# A nanobody against a bacterial diguanylate cyclase

Target, a bacterial diguanylate cyclase (possibly a single domain): MDAKRIQLVEQIRTAISRETERARVLEIAIRLIDSYSDDFNWTGFYMVEGDVLKVGPYIGPVTEHTVIPLGRGICGAAATRKTTVVVDDVLADPRFLACSIHTRSEIVVPLMDGERCIGEIDIDSNRIANFTAEDREMLEAIAQVVVEKLRQI

Starting nanobody: QVQLQESGGGLVQPGGSLRLSCSASGSRKNFESRGWYRQALGKQRELVANIKRSGTINYIDSVKGRFTISRDNAKNMVYLQMNSLKPEDTAVYFCNAQITIYGPYDYTYDYWGQGTQVTVSS

Predicted complex (target, then binder):
Amino acid sequence: MDAKRIQLVEQIRTAISRETERARVLEIAIRLIDSYSDDFNWTGFYMVEGDVLKVGPYIGPVTEHTVIPLGRGICGAAATRKTTVVVDDVLADPRFLACSIHTRSEIVVPLMDGERCIGEIDIDSNRIANFTAEDREMLEAIAQVVVEKLRQI
Amino acid sequence: QVQLQESGGGLVQPGGSLRLSCSASGSRKNFESRGWYRQALGKQRELVANIKRSGTINYIDSVKGRFTISRDNAKNMVYLQMNSLKPEDTAVYFCNAQITIYGPYDYTYDYWGQGTQVTVSS
Repeated sequence: MDAKRIQLVEQIRTAISRETERARVLEIAIRLIDSYSDDFNWTGFYMVEGDVLKVGPYIGPVTEHTVIPLGRGICGAAATRKTTVVVDDVLADPRFLACSIHTRSEIVVPLMDGERCIGEIDIDSNRIANFTAEDREMLEAIAQVVVEKLRQI
Repeated sequence: QVQLQESGGGLVQPGGSLRLSCSASGSRKNFESRGWYRQALGKQRELVANIKRSGTINYIDSVKGRFTISRDNAKNMVYLQMNSLKPEDTAVYFCNAQITIYGPYDYTYDYWGQGTQVTVSS
């Protein structure tokens, strides 16, 4: 992971370190993730509530997918499989839930508290195959930072 | 991370002109709003002008007809052309950019530059 990506992870760790409210942690994290790339065209959290994923803080076009059943869509697949899902071309993926006509690629990174998925980072891009292995590594590190902070609250 | 940097401030005589520029570093180019605020000594920071994502432009009354805000999206630049400057325009001018974070409640986050001094000598 290069220095720029490492700096983002550490910036997020520092920025949330003194926060005492879960909503504020997520808002700060999502803002900093969004600022990393102009090709992050929709950046948000989904949080597990019972048997659904409920949208948390996000930046980008207003979404109609505010509640997603577990196991549905790319978000549901990441939560069910408890692993990162990278889709290089969403138009070729039958799981894709159309949020924007412009979306071409997506990454979904689960927030893992031990073996339990408590939510996920979801990023859409208007660029085909936007998300590299280094982007995945960075976002997984960010997910760990966020989960560790949420445990303290 | 988005960092805003102003340039173009300085000392000018009444009736003179200055052009302020604001660059945004970092990867983000899409903002809900870009604009300029100013803060005179001992006063609160006030909006001067902004451009919304929609293209809607707003000015405070005291600068209408004298100031023009513009942007260059390709260069991620915002400009403030200040003509017919008056001593009361003396202030630190701050570049601003806003984003909206959606959620249970929508939240506006402001990015600020460090400011550039404009002094209109009397």

Numbering runs sequentially along each chain, without an antibody scheme. All structures and effects on binding are computed, not measured.

The target site comprises a helix bearing R24, E27, R31, D34 and S35, the loop and strand that follow it, and the stretch from V55 to V62. Initially, the nanobody's CDR1 lies near target D34 and D38, while CDR3 covers target R31 and P57 to I59.

## CDR3 between helix and strand

R28I/Y102M ranks about level with the start, which remains the running best. In CDR1, isoleucine gives up a salt bridge to target D34. In CDR3, methionine loses contact with target V62 but keeps the main-chain hydrogen bond to target Y58, which requires no particular side chain.

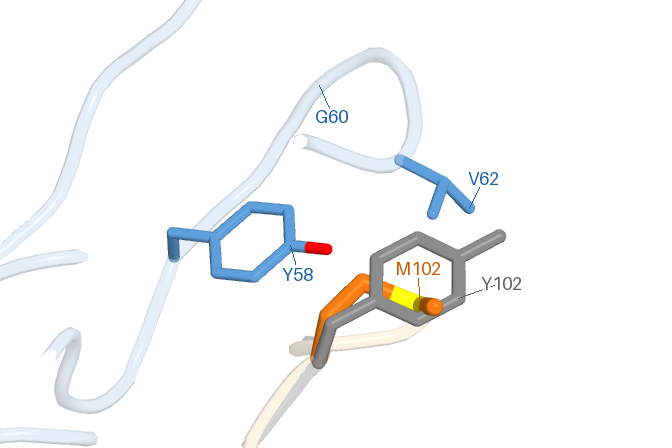
Y102M beside target Y58, G60 and V62, with the old side chain gray, the new one orange and target residues blue. Throughout, dashed lines are the polar contacts of just the one model drawn; the text counts only contacts that most of the models share.

I99P/Y102M ranks far lower. Binder I99 had rested against target R31, and the mutant cannot be placed reliably. Since Y102M was tolerated earlier, proline is the likelier cause, perhaps by distorting the CDR3 backbone.

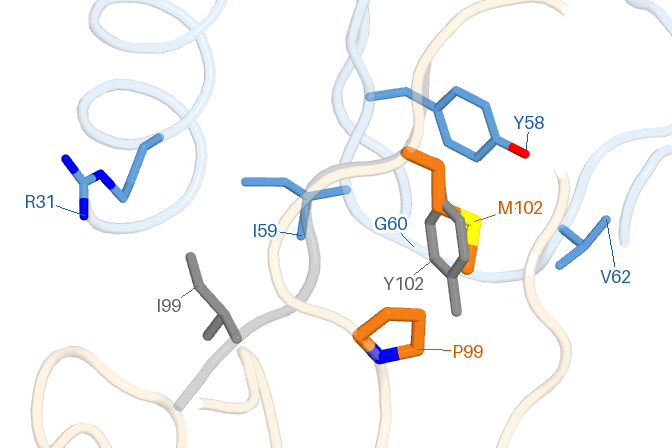
I99P/Y102M with target R31, Y58, I59 and V62.

I99L/Y107D is predicted to strengthen binding and becomes the running best. Leucine keeps the contact with target R31 and also reaches I59. Farther along CDR3, aspartate forms a salt bridge with target R24, which tyrosine only grazed, although it also approaches the like-charged E27. Either change could supply the gain.

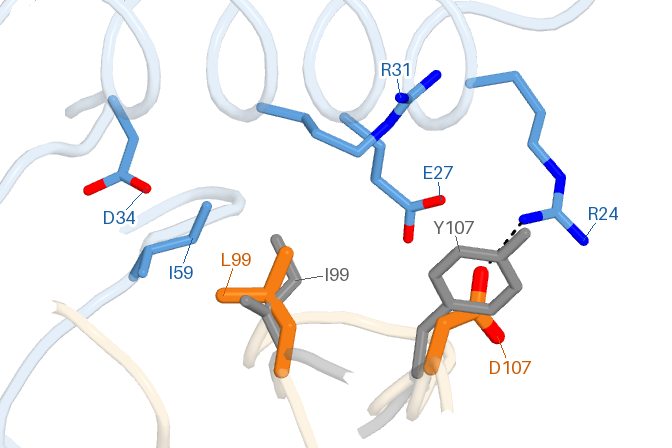
I99L/Y107D with target R24, E27, R31 and I59.

## The loops around target D38 and P61

Predicted affinity is lower for N30F/R53A. In CDR1, phenylalanine cannot make asparagine's hydrogen bonds to target D34 and the N41 backbone. The pose shifts, and the ring settles on target G60 and P61, previously covered by R53 of CDR2. Either lost interaction may matter.

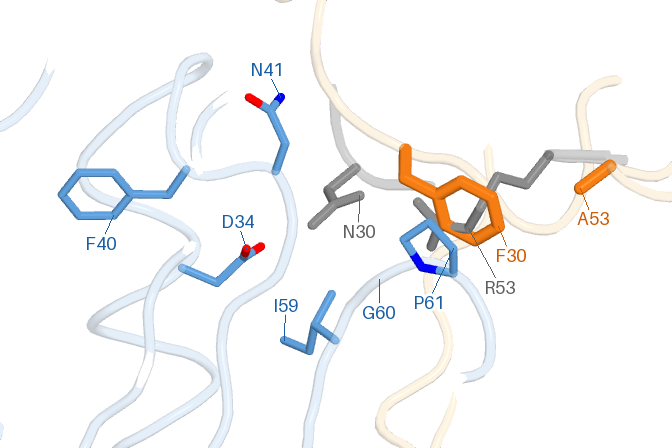
N30F/R53A with target D34, N41, G60 and P61.

R28G/Y102R/G103F is far inferior by the score. Glycine removes the salt bridge to target D34, while R102 preserves tyrosine's contacts. F103 adds packing against target V55, G56 and Y58, but binder R53 leaves target G60 and P61. Added bulk in CDR3 may disturb the wider fit.

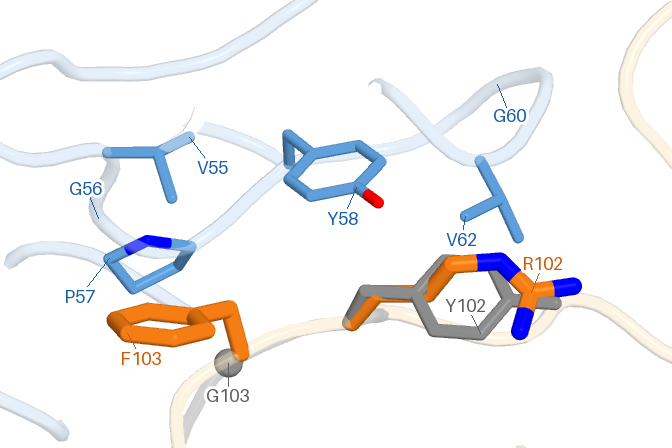
Y102R/G103F with target V55, G56, Y58 and V62.

K29N/T100V/D106T ranks higher and is carried forward. Position 29 of CDR1 trades a salt bridge with target D38 for hydrogen bonds to target D34 and the R31 backbone, and binder R28 loses its own bridge. In CDR3, V100 only brushes the strand, as threonine did, and position 106 still has no lasting contact. The rearranged CDR1 is a plausible but unisolated cause.

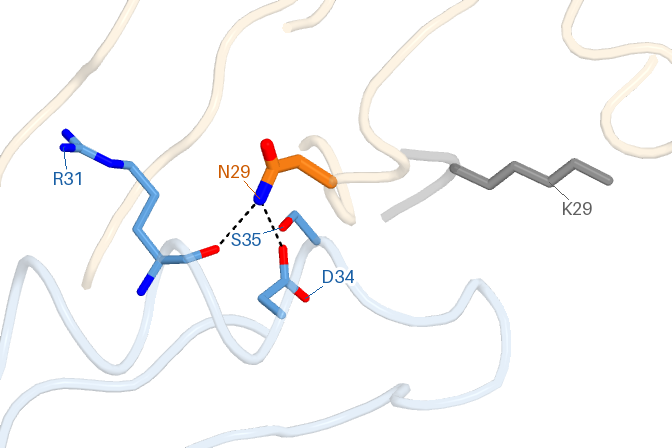
K29N with target R31, D34 and S35, the old binder superimposed on the new pose.

R53K/Y109K is predicted to weaken binding greatly. No dependable complex emerges. Binder R53 had covered target G60 and P61, and Y109 of CDR3 had hydrogen-bonded to target R24, E27 and R31. A lysine beside those arginines may be repelled.

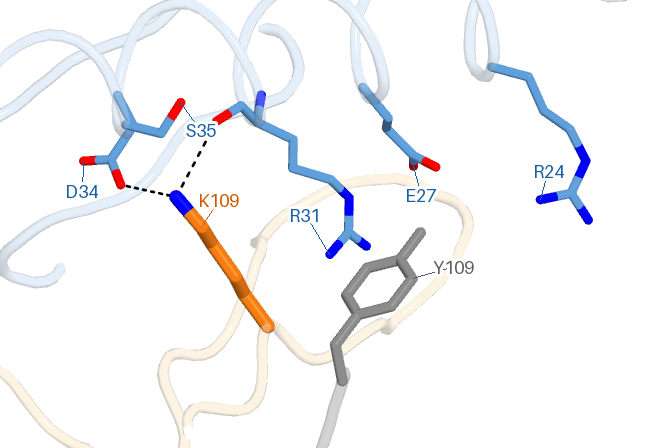
Y109K with target R24, E27 and R31.

R28H/N30R ranks lower. Histidine spreads along target S35 to D38, but R30 loses asparagine's hydrogen bonds to target D34 and N41, and binder R53 loses its packing. The new contacts apparently do not repay these losses.

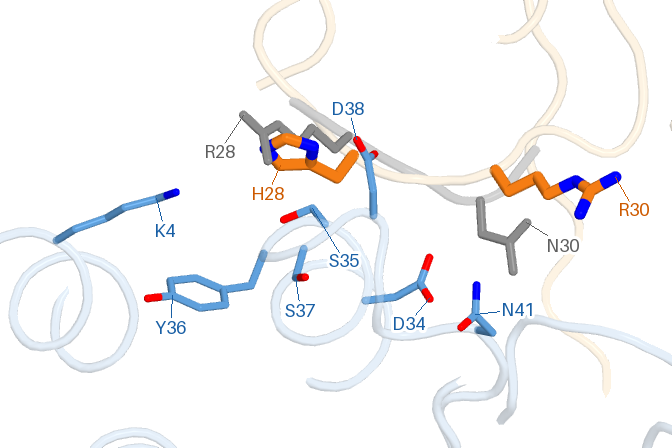
R28H/N30R with target D34 to D38 and N41.

For E32W/R53F, predicted affinity is much lower. Neither aromatic side chain finds a steady partner. E32 of CDR1 had hardly touched the target, so the cost more probably lies in losing R53's packing and binder N29's hydrogen bonds.

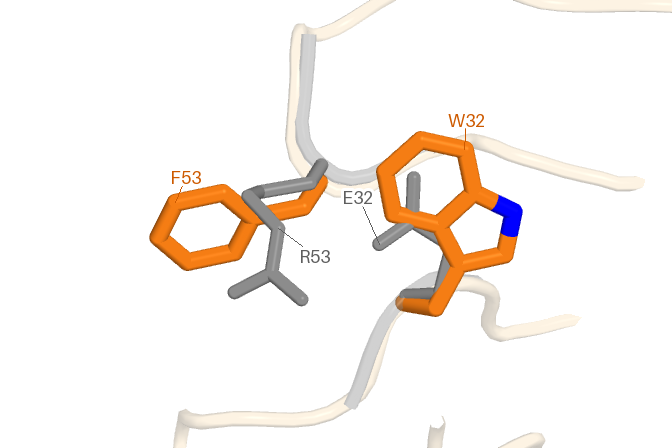
E32W/R53F, the old binder superimposed on the new pose, with no target residue near enough to draw.

R28I/N29H is superior by the score and becomes the running best. Isoleucine gives up arginine's contact with target D38. Histidine lies against target D34 and D38 and hydrogen-bonds to the backbone of S37 and F40. A polar ring able both to pack and to bond seems suited to this loop, although the two changes are not separated.

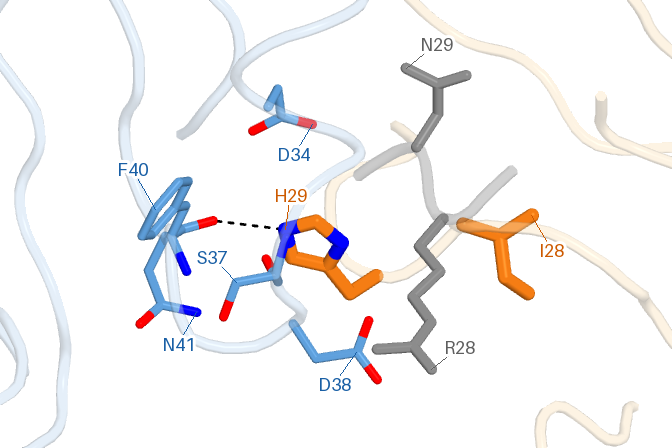
R28I/N29H with target D34, S37, D38 and F40, the old binder superimposed on the new pose.

H29S/K52I/D107S is predicted to weaken binding. S29 replaces histidine's packing and backbone bonds with a hydrogen bond to target D38. Position 52 of CDR2 has no steady contact before or after. S107 turns a like-charge approach to target E27 into a hydrogen bond, which looks helpful, so suspicion falls on the loss of histidine.

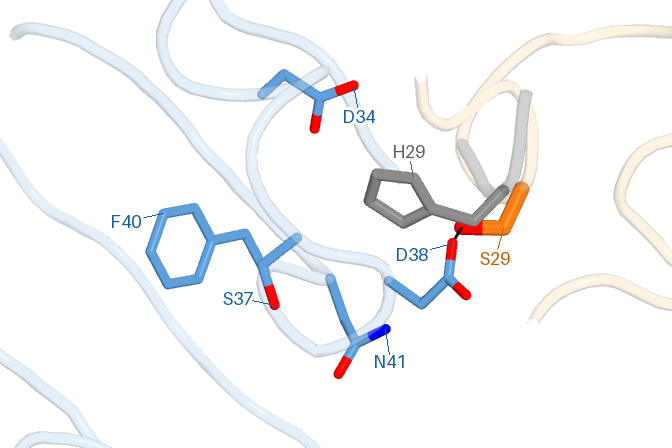
H29S with target D34, S37, D38 and F40.

## The strand edge and its neighbours

L99N/Y102F/G103M ranks far below the running best. Its placement is too uncertain to assign contacts. Asparagine puts a polar group where leucine met target R31 and I59, and methionine adds bulk where glycine skimmed the strand. Either seems more disruptive than removing tyrosine's hydroxyl.

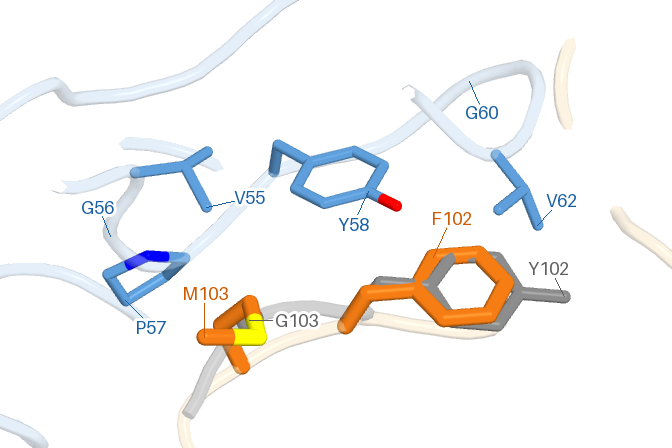
Y102F/G103M with target V55 to Y58 and V62.

With R53Y/Y102F/Y109R, predicted affinity is far lower. F102 retains the contacts with target Y58 and V62, but Y53 loses those with G60 and P61. R109 replaces hydrogen bonds to target R24 and E27 with a positive charge near R24 and R31, a probable source of repulsion.

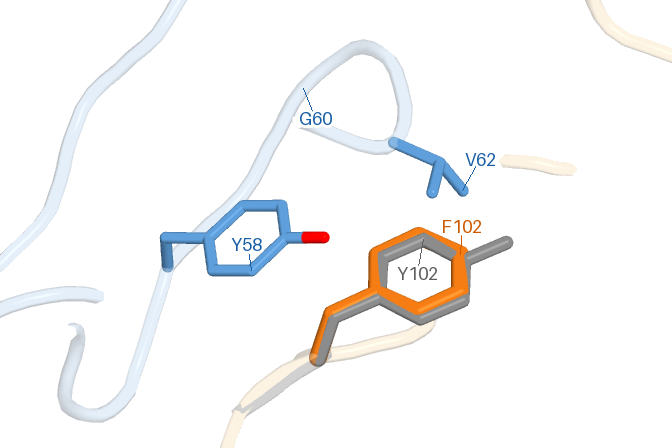
Y102F with target Y58, G60 and V62.

H29N/D107A is inferior by the score. Asparagine holds only target D38, losing the bonds to S37 and F40, while alanine withdraws from target E27. This again suggests a preference for histidine, though both of its replacements come with a change at binder position 107.

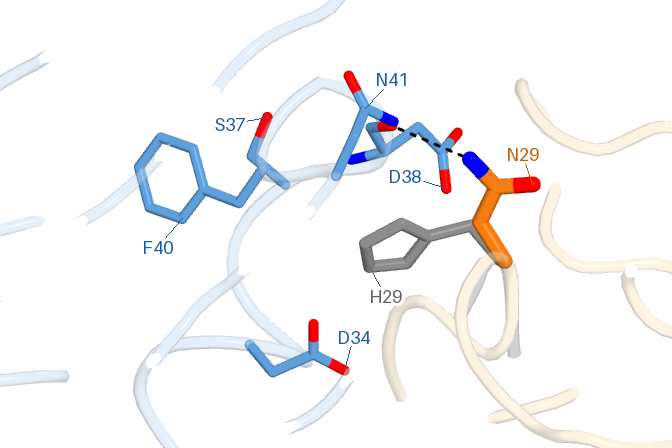
H29N with target D34, S37, D38 and F40.

S27H/I101L ranks much lower. In CDR1, histidine adds contacts with target S37 and D38. In CDR3, leucine stays between helix and strand but touches target I30 instead of P57, and binder N30 and R53 each lose a contact. Isoleucine's branching may matter to how the loop sits.

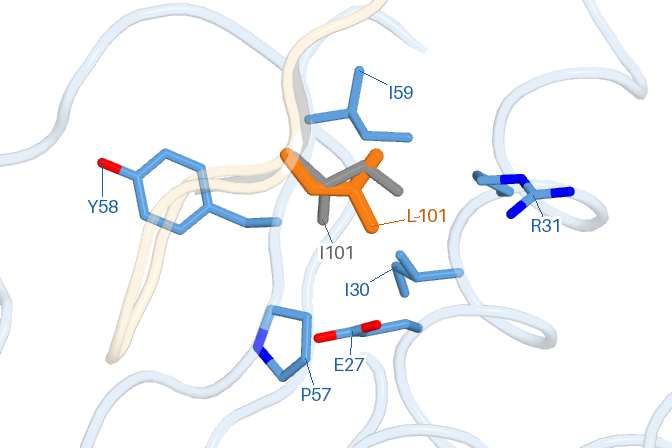
I101L with target E27, I30, R31, P57 and I59.

A large weakening of binding is predicted for I101F/Y109H. Phenylalanine also loses target P57, and histidine rests on target R31 without tyrosine's bonds to R24 and E27. CDR1 loses hydrogen bonds to the target backbone too, suggesting that a CDR3 misfit spreads across the interface.

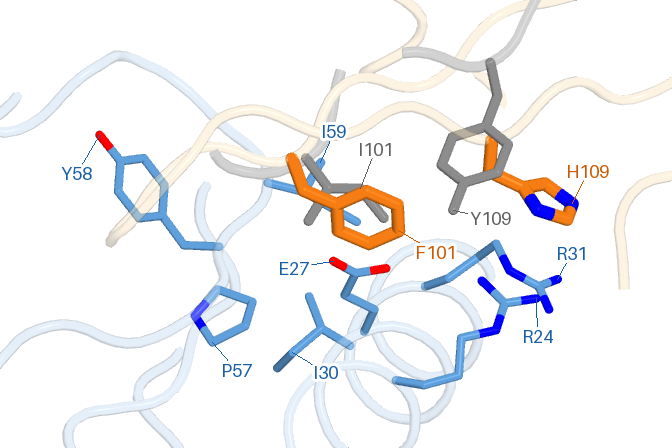
I101F/Y109H with target R24, E27, R31, P57 and I59.

G103A/Y109N is far inferior by the score. Alanine meets target G56 and Y58, but neighbouring binder P104 loses its contact with G56. N109 has no steady partner, probably being too short to reach the helix. Either change could be responsible.

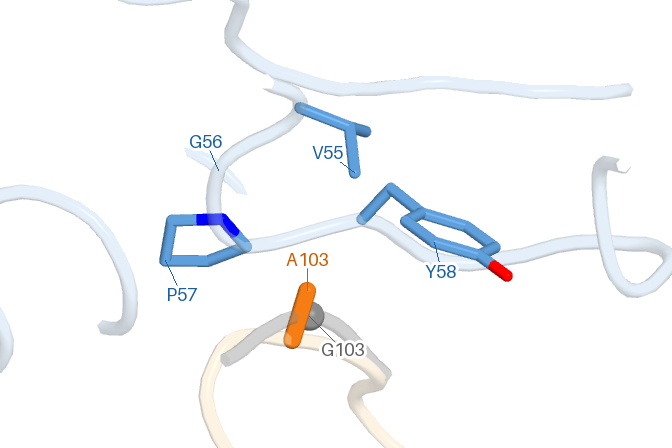
G103A with target V55 to Y58.

## The assembled interface

The best design overall carries R28I/K29H/I99L/T100V/D106T/Y107D. It ranks far higher than the start, and its interface is predicted with confidence.

Its sequence: QVQLQESGGGLVQPGGSLRLSCSASGSIHNFESRGWYRQALGKQRELVANIKRSGTINYIDSVKGRFTISRDNAKNMVYLQMNSLKPEDTAVYFCNAQLVIYGPYTDTYDYWGQGTQVTVSS

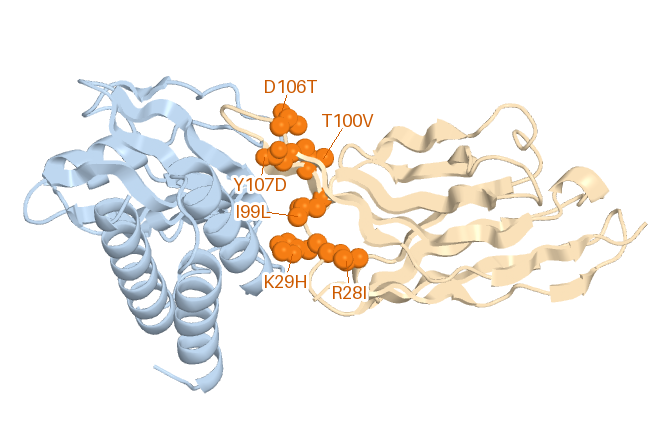
The final complex, with the target pale blue, the binder pale orange and side chains that differ from the start as orange spheres.

In CDR1, the predictions favor polar residues that bond to the target backbone around its acidic loop: histidine at 29 and asparagine at 30. Salt bridges from binder positions 28 and 29 appear dispensable. In CDR2, they favor R53 lying against target G60 and P61.

In CDR3, they favor aliphatic L99 and I101 between helix and strand, a main-chain bond from 102 to target Y58, glycine at 103, and Y109 bonding to target R24 and E27. Binder D107 belongs to the favored combination, although its salt bridge does not persist.

The predictions disfavor proline or asparagine at 99, bulk at 30 or 103, a reshaped side chain at 101, and a shorter or positively charged one at 109. Because every mutant combines changes, these preferences are inferences. Repeatedly, extra local contacts accompany a lower rank when established contacts elsewhere are lost.